Mutating a minibinder against a HigA family antidote protein

The target was a bacterial addiction module antidote protein of the HigA family.

Target sequence: MDKELADIHPGEILFEDFLKPMNLSAYKLAKDTKIDPKRISDIVHGRRAISVDTALRFSQYFGNSAEFWLNIQNHFDLEQKKKELKKELKEIRRFIPIEKAS

Starting binder sequence: PPRYFVLFKLFMAAQTSKSPEELRRKFEEIKKEFVRVFPGISKEDTEEFFKEKEKVLEEYLKELQ

Co-folded model of the target and the binder:
């Protein structure tokens, strides 16, 4: 259903859904939220994760929840790591609680 | 149009809802939040956008039966 969502970087969401339609530059965002412009540029270009500090500042600025920003970041990180660790994760056996007498 | 915002909010709502009624309620909450966060988008564009998303939602709920 939402396969397109699996590979979308949080920086692309920030740019396409917020900055671009609001006619808001990354530099103005950085200035207004008091975040180093380098960090905002890195987020937009997919080089830096959205931290809790940044999520709170974006939440205050845009009016959405900080949880939105953290959830999109967690989703991206999880999907990327699932791809990277596919073989390694298959080698980990599921813990099975033993309740019967041996 | 902020399509990823809505798409992700709906994705999370579908994952966390325990009933069709809860998911429909969350859908209406997402519409309200969208209007508040993106006030520069016209009422007409907003209604058209969410009309399409509502159709997708209702088809999803039918398939759960």
């Amino acid at each position: 259903m939402d396969k397109e969502l699996a590979d979308i970087h949080p920086g692309e969401i920030l740019f396409e859904d917020f900055l671009k339609p609001m006619n808001l530059s990354a530099y103005k965002l950085a200035k207004d939220t008091k975040i180093d412009p380098k960090r905002i540029s890195d987020i937009v270009h997919g080089r830096r994760a959205i931290s809790v500090d940044t999520a709170l500042r974006f939440s205050q600025y845009f009016g959405n929840s900080a949880e939105f920003w953290l959830n999109i970041q967690n989703h991206f990180d999880l999907e990327q790591k699932k791809k990277e660790l596919k073989k390694e994760l298959k080698e980990i056996r599921r813990f099975i609680p033993i309740e019967k007498a041996s | 149009p902020p399509r990823y915002f809505v798409l992700f909010k709906l994705f999370m709502a579908a994952q966390t809802s325990k009933s069709p009624e809860e998911l429909r309620r969350k859908f209406e909450e997402i519409k309200k939040e969208f209007v508040r966060v993106f006030p520069g988008i016209s009422k007409e564009d907003t209604e058209e956008f969410f009309k399409e998303k509502e159709k997708v939602l209702e088809e999803y709920l039918k398939e759960l039966q």

Every structure and binding effect described here was predicted by computation, and none was measured.

The first step modified the binder through F11Q, V37S and Y60L, and its predicted affinity fell. Binder Phe11, in the first helix, had rested against target Asp2, Leu5 and His75, and Val37, in the second, against target Asn64. Tyr60, in the third, had no consistent partner. The variant could not be placed reliably on the target. Making two hydrophobic contact residues polar may have been the cause, but their effects could not be separated, and the starting design was kept.

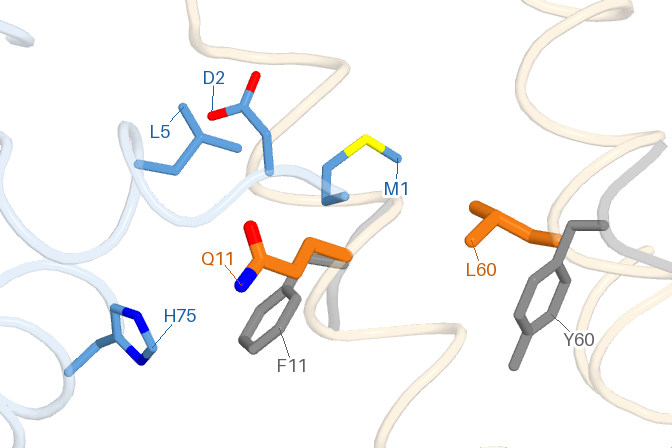
F11Q and Y60L are shown with target Met1, Asp2, Leu5 and His75, with old side chains in gray, new ones in orange and target residues in blue. The close-ups each come from a single predicted structure, whose polar contacts are dashed; the text follows the consensus of the predictions, so the two can differ.

Evaluating F8M with K9N, both in the first helix, suggested better binding. Met8 kept the contacts Phe8 had made with target Leu5, Phe68, Ile72 and His75 but gave up Asn71, while Asn9 lay against target Phe68 as Lys9 had. Elsewhere on the binder, Tyr4 gained a hydrogen bond to target Glu12, Phe5 reached target Asn64, and Met12 met target Phe68. The benefit may therefore have come from the helix settling differently. This variant became the best design so far.

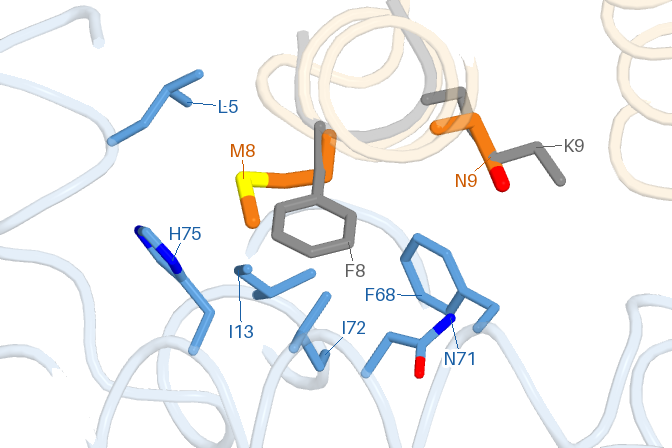
F8M and K9N are shown with target Leu5, Ile13, Phe68, Asn71, Ile72 and His75.

With F11Y, E33M and F38L on the binder, computed affinity dropped far below that of the best design so far. Phe11 had touched target Met1 and His75. Glu33, in the second helix, had lain against target Asn64 and hydrogen bonded to the backbone of Ser65, and Phe38, in a loop, had covered target Phe18 and Met22. No dependable arrangement emerged for the variant. Methionine lacks the carboxylate that made that hydrogen bond and leucine offers less surface than phenylalanine, so there were several plausible causes. All three mutations were discarded.

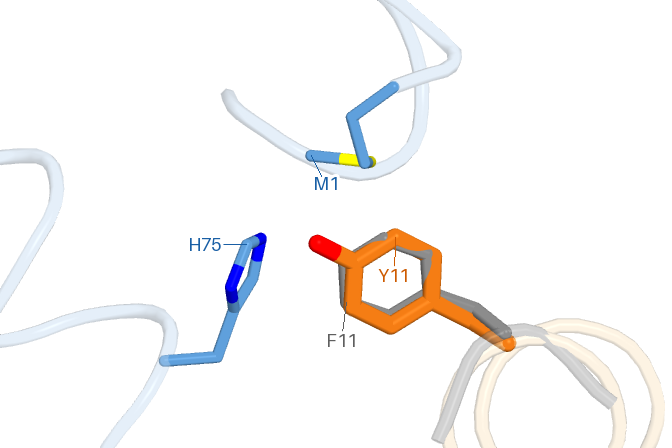
F11Y is shown near target Met1 and His75, with the variant laid onto the earlier design's pose.

Should F38Y be made alone, the prediction ran, recognition of the target would deteriorate sharply. The variant had no well-defined position on the target. Tyrosine adds only a hydroxyl to the ring, but burying a hydroxyl without a partner is costly, and the greasy patch formed by target Phe18 and Met22 may have offered neither a partner nor room. Phe38 stayed.

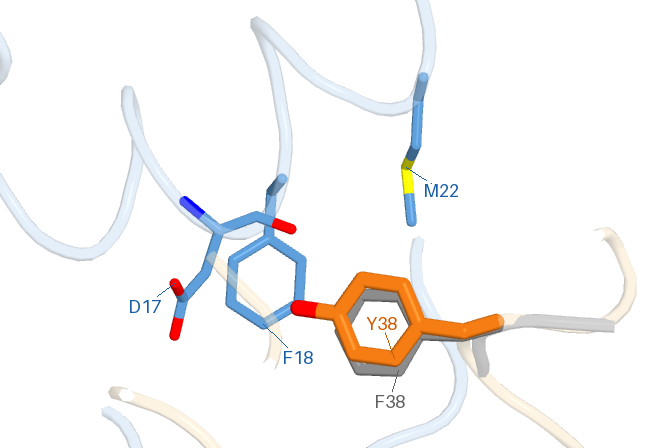
F38Y is shown near target Asp17, Phe18 and Met22, with the variant laid onto the earlier design's pose.

For P2F with E33R, the modelled consequence was much worse binding. Binder Pro2, in the loop before the first helix, had sat against target Asp17, and Glu33 had held the backbone of target Ser65. The variant's placement was uncertain. Arginine's side chain donates hydrogen bonds where glutamate's accepts them, making it an unlikely substitute, but the loss of proline could also have mattered. Neither mutation was kept.

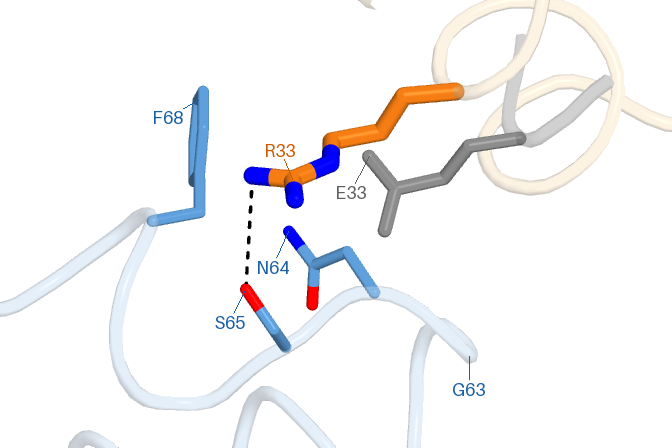
E33R is shown with target Gly63, Asn64, Ser65 and Phe68.

The modelled complex suggested that P2N alone greatly loosened binding. The contact between binder Pro2 and target Asp17 gave way to a complex too uncertain to interpret. Since both a large aromatic and a small polar replacement had now appeared in poor variants, proline's rigid ring may have been useful for shaping the start of the helix. Pro2 was retained.

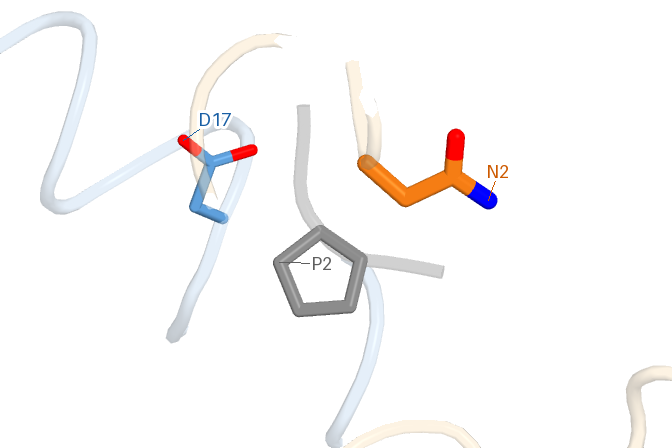
P2N is shown beside target Asp17.

When the binder was altered through R36G, its expected affinity fell steeply. Arg36, in the second helix, had hydrogen bonded to the backbone of target Gly63, and the glycine variant found no convincing fit. Glycine removes the donor side chain and also tends to destabilize helices, so either effect could have been responsible. Arg36 remained.

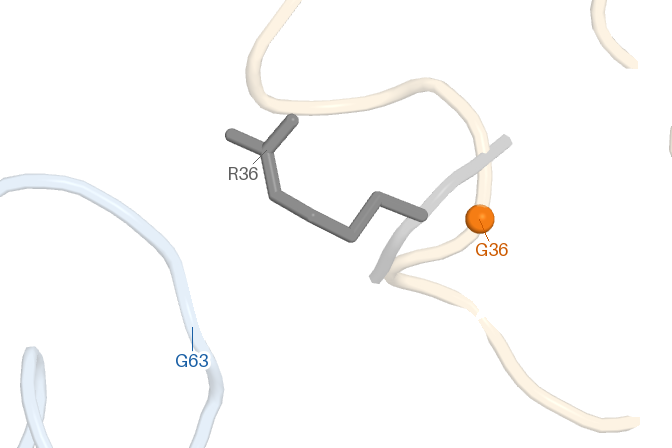
R36G is shown beside target Gly63.

Assessing F5W, F11K and V37I together suggested poorer binding. In the first helix, Trp5 preserved the backbone hydrogen bond to target Asp17 and the contacts with Phe18 and Phe68, but lost Asn64. Lys11 traded Phe11's packing against target Met1 and His75 for a hydrogen bond to His75. Ile37 touched only target Asn64, whereas Val37 had also reached Phe18 and Gly63. Binder Tyr60 picked up target Met1, but Glu33 lost its hold on target Asn64 and Ser65. The bulkier residues at 5 and 37 may have pushed the second helix away from that target loop. The variant was set aside.

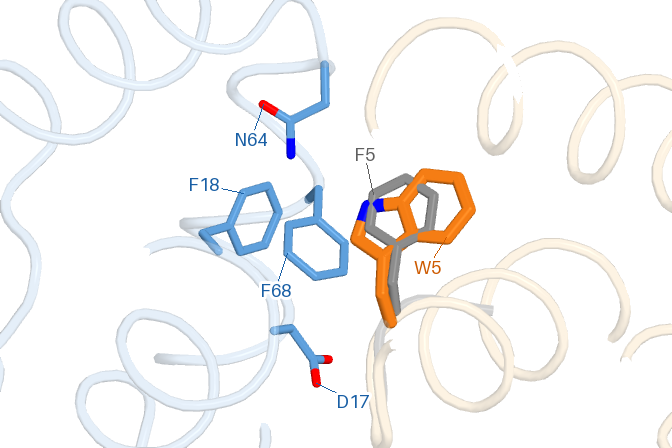
F5W is shown with target Asp17, Phe18, Asn64 and Phe68.

With N9K on the binder, predicted affinity decreased greatly relative to the best design so far. The restored lysine touched target Phe68 just as asparagine had, yet binder Glu33 lost its hydrogen bond to the backbone of target Ser65. Perhaps the long, positive side chain drew Glu33 away or crowded it. This reversal isolated position 9 and showed that asparagine was favored there, at least alongside Met8, so Asn9 stayed.

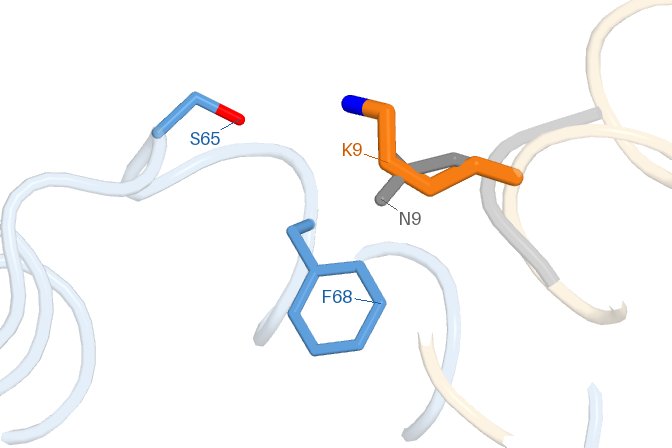
N9K is shown with target Ser65 and Phe68.

If M8F, E33D and V37A were made together, recognition was expected to deteriorate severely. Binder Met8 had nestled among target Leu5, Phe68, Ile72 and His75, while Glu33 and Val37 had both met the target loop around Asn64. The variant could not be positioned with confidence. Shortening both residues facing that loop may have left it unsupported, and the result said little about Phe8 itself. None of the three was carried forward.

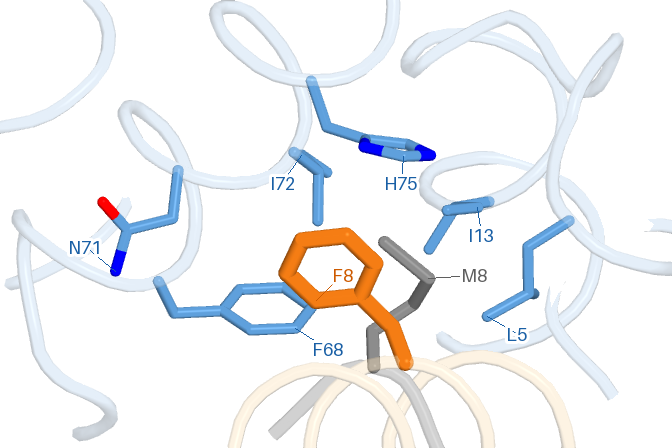
M8F is shown with target Leu5, Ile13, Phe68, Asn71, Ile72 and His75.

The computed consequence of L7V with E33D was that binding worsened greatly. Val7, in the first helix, still touched target Leu5 as Leu7 had. Asp33, however, kept neither the contact with target Asn64 nor the hydrogen bond to Ser65. Aspartate has glutamate's charge but is one carbon shorter, which suggested that reach mattered, although valine's weaker preference for helices may have contributed. The pair was dropped.

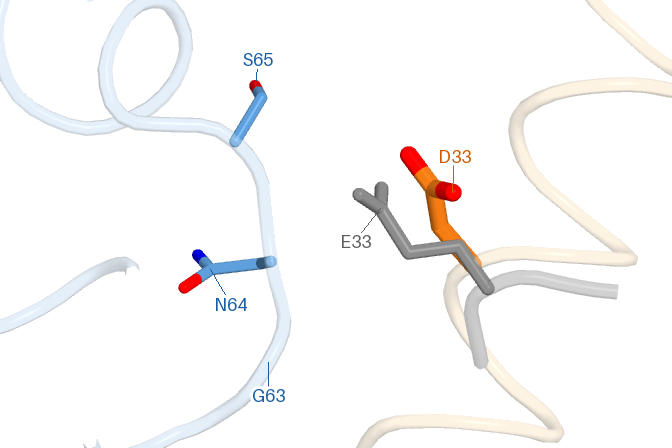
E33D is shown with target Gly63, Asn64 and Ser65.

Modelling suggested that N9D with E33R loosened binding considerably. Binder Asn9 had lain against target Phe68 and Glu33 against target Asn64 and Ser65, but no trustworthy complex was obtained for the variant. Putting a charge beside an aromatic ring and reversing another beside the target backbone could each have been harmful. The best design so far was unchanged.

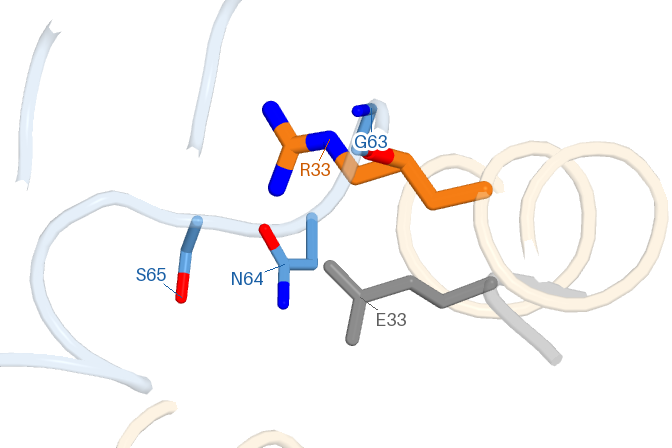
E33R is shown with target Gly63, Asn64 and Ser65.

The binder was next modified through M12F, and its predicted affinity rose. Met12, in the first helix, had touched target Phe68, Asn71 and Ile72. Phe12 kept Asn71 and Ile72 and exchanged Phe68 for His75. A broad, rigid ring probably covered this face of the target helix better than a flexible chain did. This variant became the best design so far.

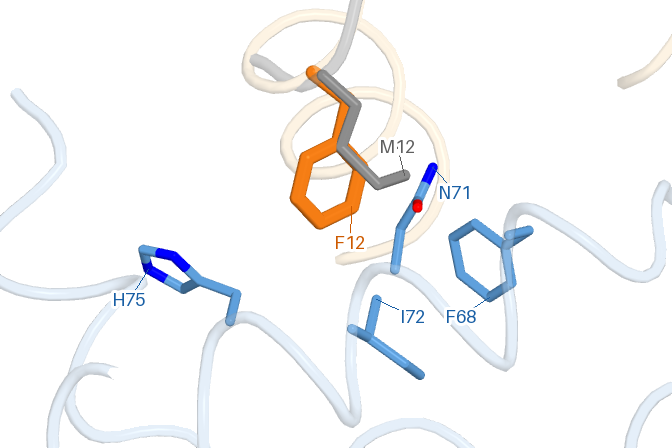
M12F is shown with target Phe68, Asn71, Ile72 and His75.

The calculation for F12V pointed to much poorer binding. Val12 reached only target Asn71, losing Ile72 and His75, although binder Val37 regained contact with target Phe18. The order at position 12, phenylalanine over methionine and valine, suggested that hydrophobic character alone was insufficient and that the side chain needed size and reach. Phe12 was kept.

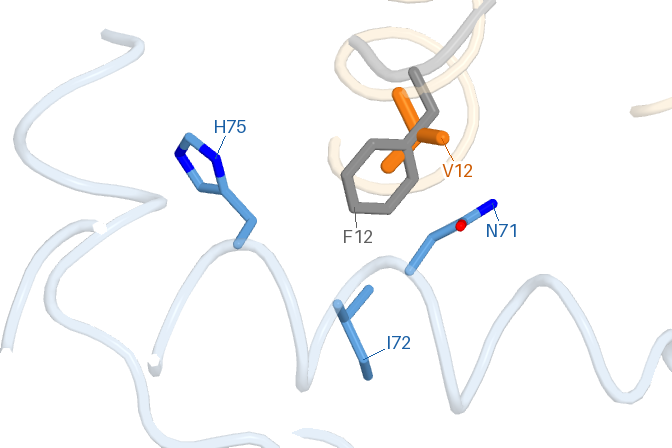
F12V is shown with target Asn71, Ile72 and His75.

With P1M, M8F and V35A on the binder, modelled affinity increased over the best design so far. Once Phe12 was present, binder Met8 had been touching only target Leu5 and Ile72. Phe8 kept these and added target Ile8, Ile13 and His75. The binder's new N-terminal Met1 just grazed target Asp17, and position 35, in the second helix, had no lasting contact before or after. Binder Tyr4 lost target Glu12, including the hydrogen bond, and Glu16. Fuller occupation of the hydrophobic pocket by Phe8 was a plausible explanation, but it was not tested alone. All three mutations were carried forward.

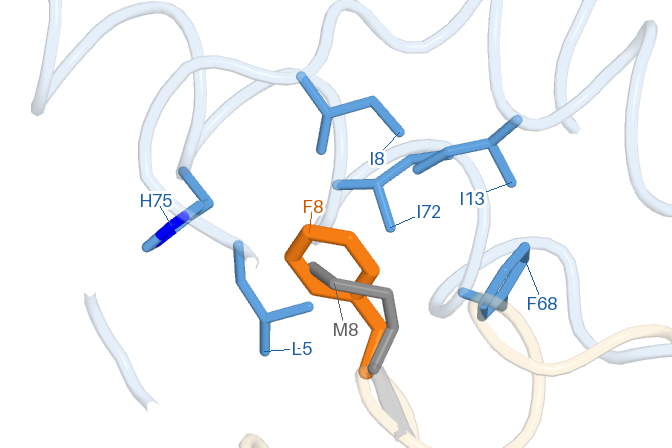
M8F is shown with target Leu5, Ile8, Ile13, Phe68, Ile72 and His75.

Were F5L, L7I and F8M made together, recognition was predicted to deteriorate badly. Binder Phe5 had lain against target Phe18, Asn64 and Phe68, with a backbone hydrogen bond to Asp17. Leu7 had touched target Leu5, and Phe8 had occupied the neighboring pocket. The variant adopted no reliable binding mode. Removing two rings at once may have hollowed out the interface, though Met8 had been accepted earlier beside Phe5. These mutations were rejected.

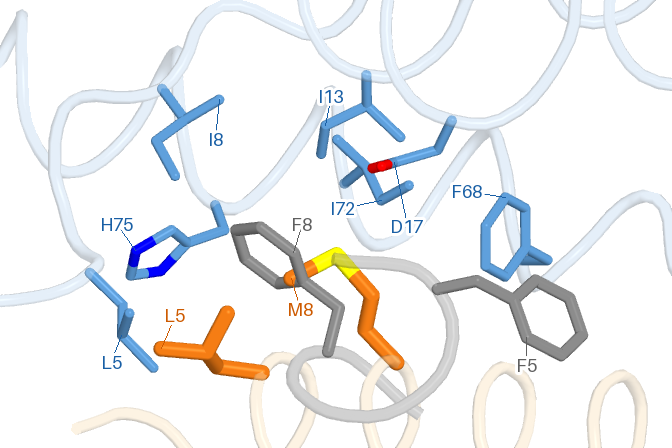
F8M and F5L are shown with target Leu5, Ile8, Ile13, Asp17, Phe68, Ile72 and His75.

For K32A, predicted binding held about steady. Neither lysine nor alanine at this position in the second helix made a persistent contact with the target, which fitted the lack of effect. Lys32 was left in place.

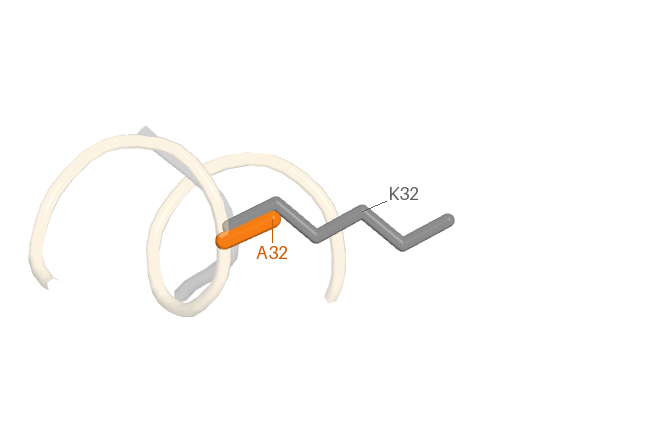
K32A is shown with no target residue close enough to be drawn.

The best design overall was the one produced by P1M, M8F and V35A, and it was predicted to bind far better than the start, with a confidently modelled interface. Because position 8 had returned to phenylalanine, its net mutations were P1M, K9N, M12F and V35A.

Final binder sequence: MPRYFVLFNLFFAAQTSKSPEELRRKFEEIKKEFARVFPGISKEDTEEFFKEKEKVLEEYLKELQ

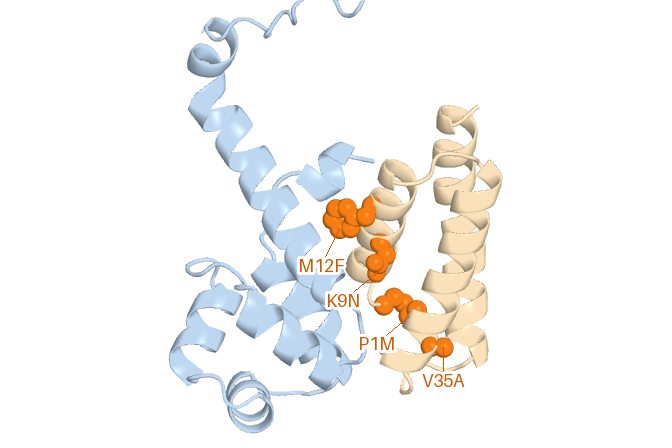
The whole final complex is shown with the target in pale blue, the binder in pale orange and the side chains that differ from the start as orange spheres.

The predictions favored a first binder helix with an aromatic face. Tyr4 and Phe5 anchored it at target Asp17 through backbone hydrogen bonds, with Phe5 also covering target Phe18 and Phe68. Phe8 sat among target Leu5, Ile8, Ile13, Ile72 and His75, Phe11 lay beside target Leu5 and His75, and Phe12 spanned target Asn71, Ile72 and His75. Binder Arg3 added a salt bridge to target Glu4. Around the target loop from Gly63 to Ser65, the predictions favored long hydrogen-bonding side chains, Glu33 and Arg36, with a compact Val37 nearby.

Single mutations gave the clearest support for a rigid Pro2, a small neutral Asn9, a large Phe12, Arg36, and a Phe38 ring without a hydroxyl against target Phe18 and Met22. The evidence for positions 5, 8, 11, 33 and 37 came only from combined mutations and was less certain. On these predictions, a designer should avoid shrinking the aromatic contacts, adding polar groups against the hydrophobic patches, restoring lysine at position 9, or disturbing the hydrogen bonds to the target loop's backbone.